The target was a SnoaL-like domain-containing protein from Venturiales: MKLAFILSTATFAWATELRPNPKATPNCPGRPVSPAEQLCIFKDFVNLFYIKKDIPTAFQTHVLESYIQHNPNFPSGRQIAQDGLAKYIPPLNITVAKISLSDSTGWVMAKQVTAAQHAEGKGAYTVVVDVFRMDGSCVVEHWDVVQPRPVGASNPLAMLDRQGFGDVVRGCDAKVR

The starting binder was an antibody Fv, numbered sequentially along each chain: VH: EVQLVESGGGLVQPGGSLRLSCAASGFTLSSYPMSWVRQAPGKGLEWVSVILESGFIDYADSVKGRFTISRHNSKNTLYLQMNSLRAEDTAVYYCARNQKGLDVWGQGTTVTVSS VL: DIVMTQSPSFLSASVGDRVTITCRASQGYKYAKVAWYQQKPGKAPKLLIYANSKLHSGVPSRFSGSGSGTEFTLTISSLQPEDFATYYCQQQYVFLSMTFGQGTKLEIK

Every structure and outcome I describe was computed, and none was measured in an experiment.

The first mutant carried light-chain Gly28→Ala, and it was expected to bind as well as the starting design, our template. Neither residue made lasting contact with the target from this spot in CDR-L1, so the added methyl group apparently had little to gain or disturb. The template stayed.

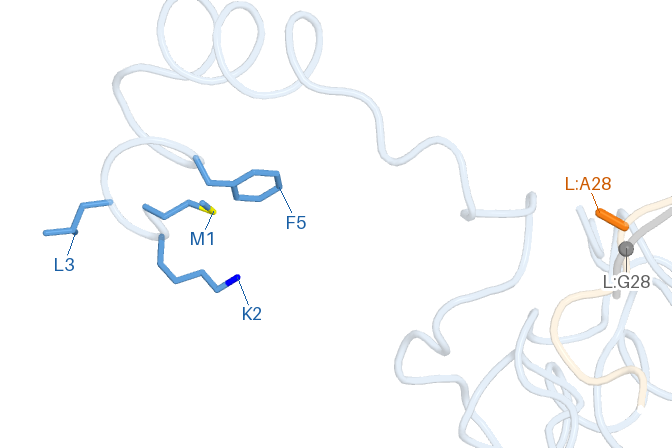
Light-chain Gly28→Ala, with the old side chain in gray, the new one in orange and target Met1, Lys2, Leu3 and Phe5 in blue. Each close-up shows one of several predicted models, with close polar atoms joined by dashes; a bond that most other predictions lack is treated as absent in the text.

Introducing heavy-chain Ser54→Gln with light-chain Tyr29→Asn and Leu96→Phe decreased the predicted affinity. Light-chain Tyr29 had rested against Gln79, Ile80 and Asp83 of a target helix, hydrogen-bonding to the aspartate, whereas asparagine only grazed Ile80. Light-chain position 96 traded target Ile80 for Asp83, while heavy-chain position 54 stayed on target Val146. The binder shifted, giving heavy-chain Phe56 new hydrophobic contacts but breaking the salt bridge from light-chain Lys30 to target Glu65. I could not blame any one swap.

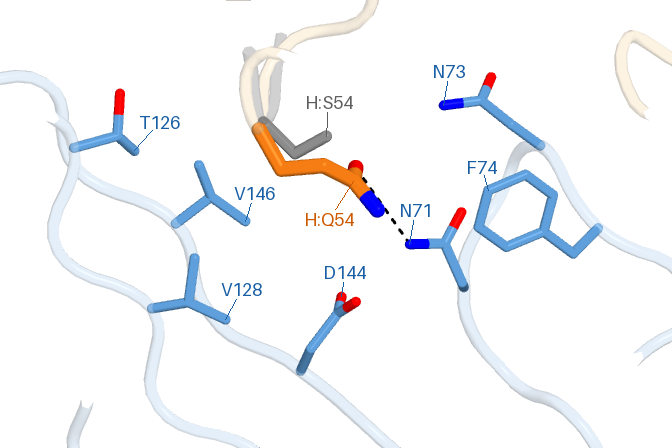
Heavy-chain Ser54→Gln near target Asn73, Asp144 and Val146, with the old binder overlaid on the new pose.

Light-chain Gly28→Pro greatly weakened modelled binding. Proline made no lasting contact either, but the binder moved. Light-chain Tyr29 lost target Gln79 and its hydrogen bond to target Asp83, and heavy-chain Glu53 lost its hydrogen bond to target Asn73. Since alanine had been tolerated, I suspected that proline's constrained backbone distorted the loop.

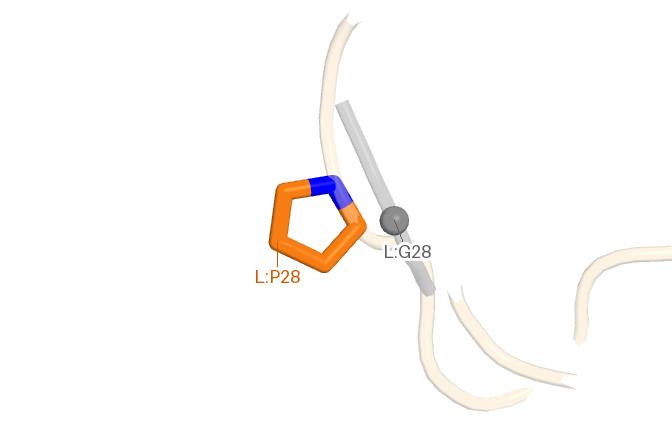
Light-chain Gly28→Pro, with the old binder overlaid on the new pose and no target residue near enough to draw.

Carrying heavy-chain Ser54→Asp with light-chain Gly28→Ala and Tyr93→Arg, the computed complex appeared far less stable than the template's. No reliable pose emerged, so I had no new contacts to read. In CDR-L3, Tyr93 had lain against target Phe74, Pro75 and Ile80, while heavy-chain Ser54 had met target Val146. Placing charges beside these nonpolar groups may have been costly.

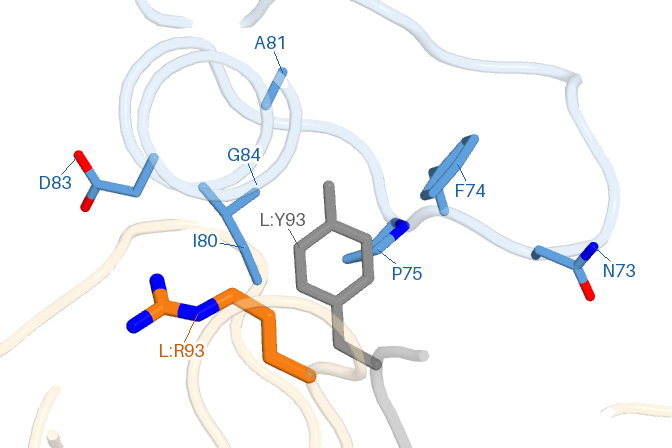
Light-chain Tyr93→Arg, shown with target Phe74, Pro75 and Ile80.

Next came light-chain Tyr29→Leu, and the predicted outcome for binding was a decline. Leucine kept none of tyrosine's hold on the helix, plausibly because it lacked the reach and the hydroxyl. As the pose changed, light-chain Tyr31, Phe95 and Leu96 lost contact with target Ser66, Tyr88 and Ile80, respectively.

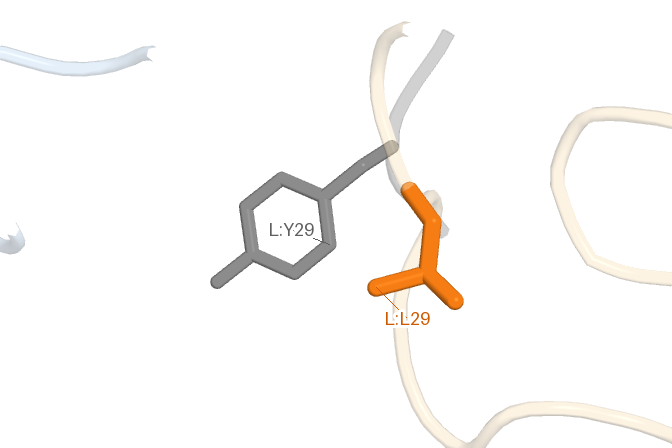
Light-chain Tyr29→Leu, with the old binder superimposed on the new pose.

My read on light-chain Phe95→Leu, from the prediction, was a probable gain in affinity. Both side chains sat among target Phe74, Gly84, Leu85 and Tyr88, so the contacts alone did not explain it. Perhaps the smaller, more flexible leucine fitted that hydrophobic patch more comfortably. This mutant became the template.

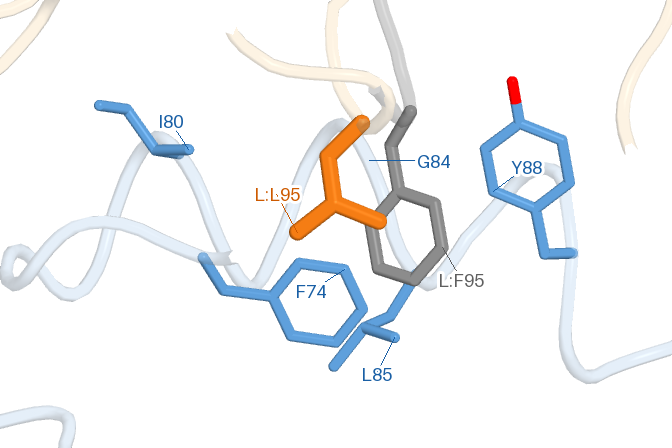
Light-chain Phe95→Leu among target Phe74, Ile80, Gly84, Leu85 and Tyr88.

The mutant with heavy-chain Glu53→Ile and light-chain Lys30→Ser and Leu96→Ile was expected to bind far less tightly than that new template. It could not be placed with confidence. Isoleucine could not supply the side-chain hydrogen bond that heavy-chain Glu53 had made to target Asn73, which was one possible cause. But light-chain Lys30 had brushed target Glu65 and light-chain Leu96 had leaned on target Ile80, so those swaps might also have mattered.

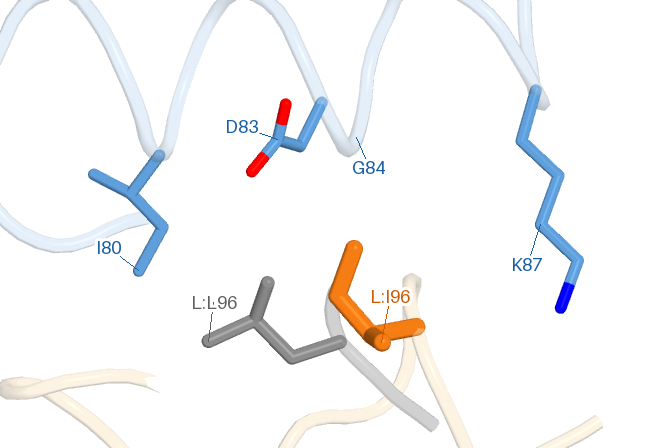
Light-chain Leu96→Ile, shown with target Ile80, Asp83, Gly84 and Lys87.

Introducing Lys30→Tyr, Tyr31→His, Tyr93→Gly and Leu95→Phe into the light chain sharply decreased the predicted affinity and left the pose uncertain. In the template, light-chain Tyr31 had covered target Ser66, Ser76 and Gly77, and light-chain Tyr93 had covered target Phe74 and Pro75. Glycine removed the latter ring entirely, and phenylalanine undid the earlier favorable swap, though I could not apportion the loss.

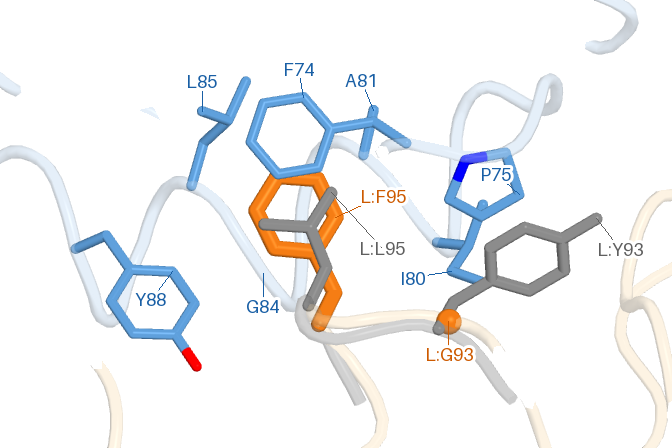
Light-chain Leu95→Phe and Tyr93→Gly, shown with target Phe74, Pro75, Ile80, Leu85 and Tyr88.

Heavy-chain Pro33→Arg, in CDR-H1, weakened computed binding. Proline had only skimmed target Asn73, whereas arginine pressed against it and formed a hydrogen bond. The added contact did not explain the decline. The cost of partly burying a charge, or of losing proline's rigidity, may have outweighed it.

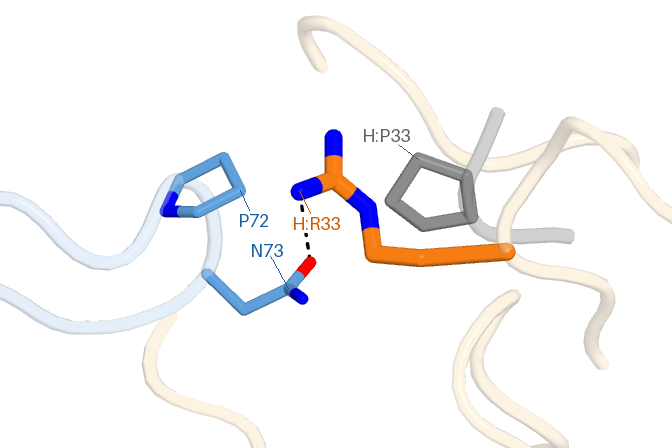
Heavy-chain Pro33→Arg beside target Pro72 and Asn73.

With heavy-chain Leu52→Ala and light-chain Tyr31→Arg and Tyr93→Leu, the modelled complex appeared less stable than the template's. Heavy-chain Ala52 still touched target Asn73. Light-chain Arg31 gained a salt bridge to target Glu65 but gave up target Ser66, and light-chain Leu93 kept target Pro75 but not Phe74. Elsewhere, contacts formed with target Asn73, Phe74 and Ile80, while others with Val146 and Tyr88 disappeared. Even with a new salt bridge, the exchange was unfavorable.

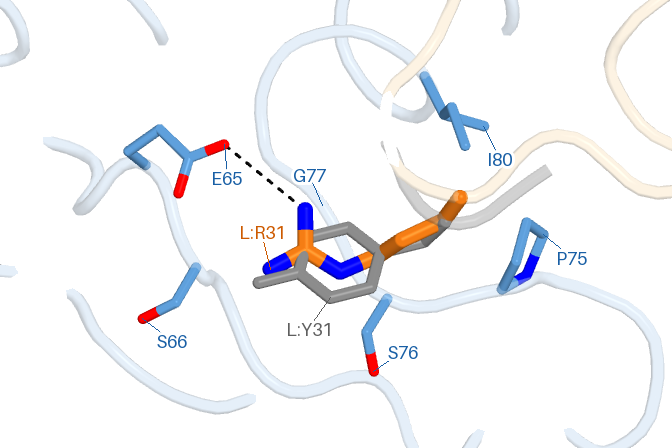
Light-chain Tyr31→Arg near target Glu65, Ser66, Ser76 and Gly77.

A single swap followed in CDR-H2, heavy-chain Glu53→Gln, and predicted binding declined. Both residues hydrogen-bonded to target Asn73, so the contacts offered no explanation. A charged carboxylate may have been the better partner in this particular template.

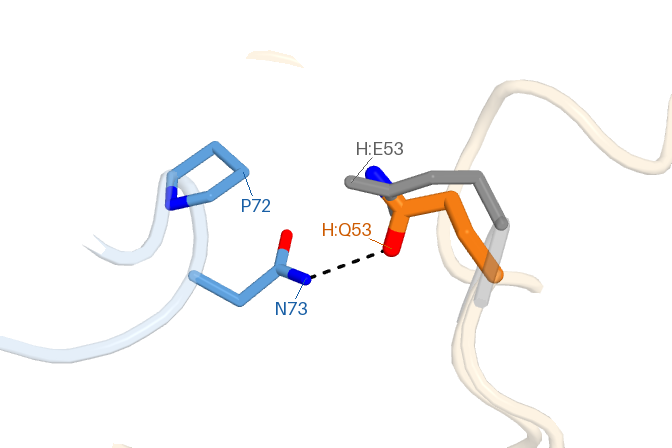
Heavy-chain Glu53→Gln beside target Pro72 and Asn73.

I read the prediction for light-chain Tyr29→Arg as probably a large loss in affinity. Arginine might have seemed a natural partner for target Asp83, yet no dependable pose emerged. Together with the leucine result, this suggested that the helix favored a flat ring against target Gln79 and Ile80, tipped with a hydrogen-bonding group.

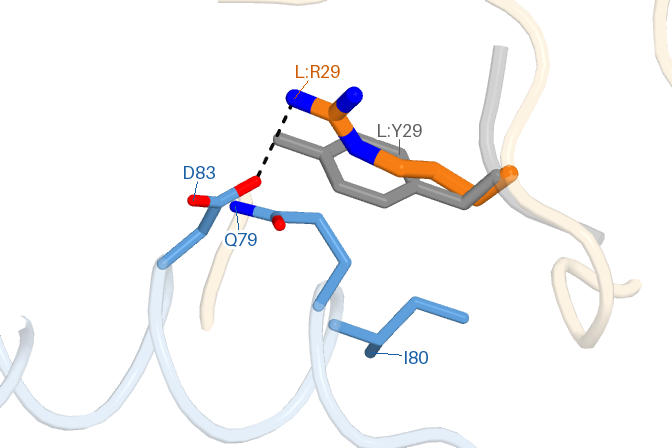
Light-chain Tyr29→Arg, shown with target Gln79, Ile80 and Asp83.

The mutant combining heavy-chain Leu52→Phe and Phe56→Val with light-chain Tyr29→Leu was expected to bind much less tightly than the template. Its placement was unresolved. Previously, heavy-chain Leu52 had met target Asn73 and heavy-chain Phe56 had met target Tyr88. The light-chain swap had already been unfavorable alone and probably contributed, but reshaping CDR-H2 may have added to the damage.

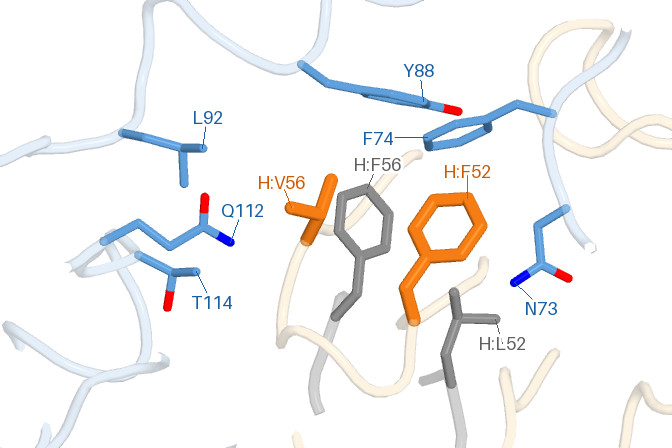
Heavy-chain Phe56→Val and Leu52→Phe, shown with target Asn73, Phe74, Tyr88 and Leu92.

Introducing heavy-chain Ser54→Gln and Asp58→Trp with light-chain Ala32→Trp and Asn52→Asp increased the predicted affinity. Heavy-chain Trp58 gave up aspartate's hydrogen bond to target Tyr88 but lay against both that ring and target Phe74. Light-chain Trp32 settled onto target Ile80, which alanine had scarcely reached. Heavy-chain Gln54 kept target Val146, and light-chain position 52 still made no lasting contact. The pose shifted, moving heavy-chain Phe56 from target Tyr88 to Val128 and lifting light-chain Tyr31 off target Ser66. Fuller hydrophobic packing was a plausible reason for the gain, although no swap was isolated. All four entered the template.

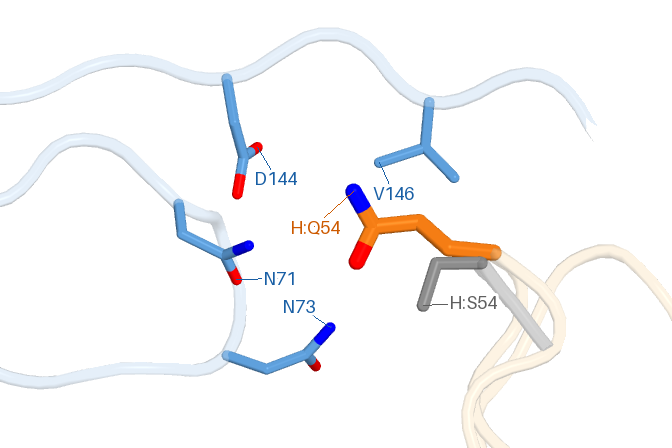
Heavy-chain Ser54→Gln near target Asn71, Asn73, Asp144 and Val146.

Heavy-chain Glu53→Gln and Phe56→Ala, together with light-chain Tyr93→Ser, improved modelled binding. Heavy-chain Gln53 retained the hydrogen bond to target Asn73. Heavy-chain Ala56 let go of target Val128 and Val146 and just brushed Tyr88, while light-chain Ser93 lost target Phe74 and only grazed Pro75 and Ile80. The binder shifted, and light-chain Tyr31 regained target Ser66. These mostly thinner contacts did not explain the gain, especially as the glutamine swap had been unfavorable alone. Perhaps smaller side chains let the tryptophan-bearing loops settle better. All three swaps were kept.

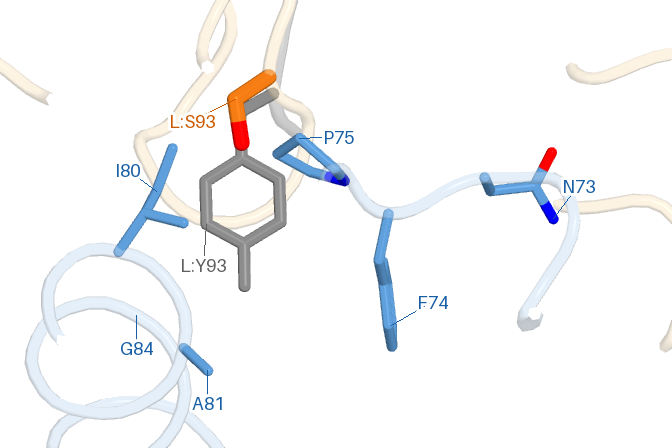
Light-chain Tyr93→Ser near target Phe74, Pro75 and Ile80.

That mutant was the best overall, with a confidently modelled interface and far better predicted binding than the start: VH: EVQLVESGGGLVQPGGSLRLSCAASGFTLSSYPMSWVRQAPGKGLEWVSVILQQGAIWYADSVKGRFTISRHNSKNTLYLQMNSLRAEDTAVYYCARNQKGLDVWGQGTTVTVSS VL: DIVMTQSPSFLSASVGDRVTITCRASQGYKYWKVAWYQQKPGKAPKLLIYADSKLHSGVPSRFSGSGSGTEFTLTISSLQPEDFATYYCQQQSVLLSMTFGQGTKLEIK

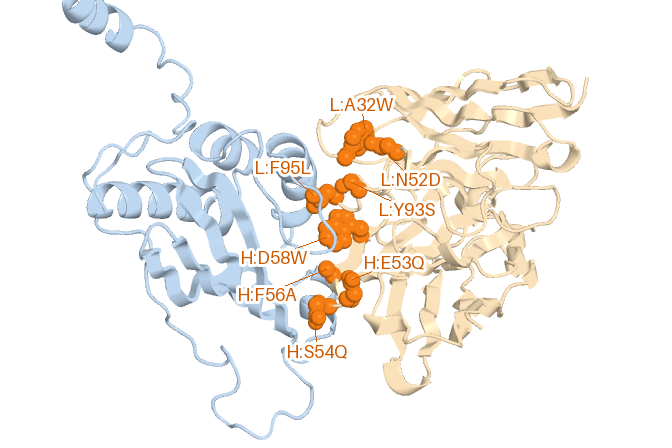
The whole final complex, with the target in pale blue, the binder in pale orange and side chains that differ from the start as orange spheres.

So what did this target want? The predictions favored hydrophobic coverage of target Phe74 and the helix spanning Ile80 to Tyr88. Light-chain Trp32, Val94, Leu95 and Leu96 and heavy-chain Trp58 supplied it, though only Leu95 showed a benefit on its own. They also favored tyrosine at light-chain position 29, for its packing and its hydrogen bond to target Asp83. Around that core, light-chain Tyr31 covered the target's loops, light-chain Asp1 paired with target Lys87, heavy-chain Gln54 met target Val146, and heavy-chain Leu52 and a hydrogen-bonding residue at position 53 held target Asn73.

The predictions argued against proline at light-chain position 28, arginine at heavy-chain position 33, replacing light-chain Tyr29 and, more tentatively, new charges beside the nonpolar patches. Small side chains at heavy-chain position 56 and light-chain position 93, like glutamine at heavy-chain position 53, were favored only as a group, with both tryptophans already in place.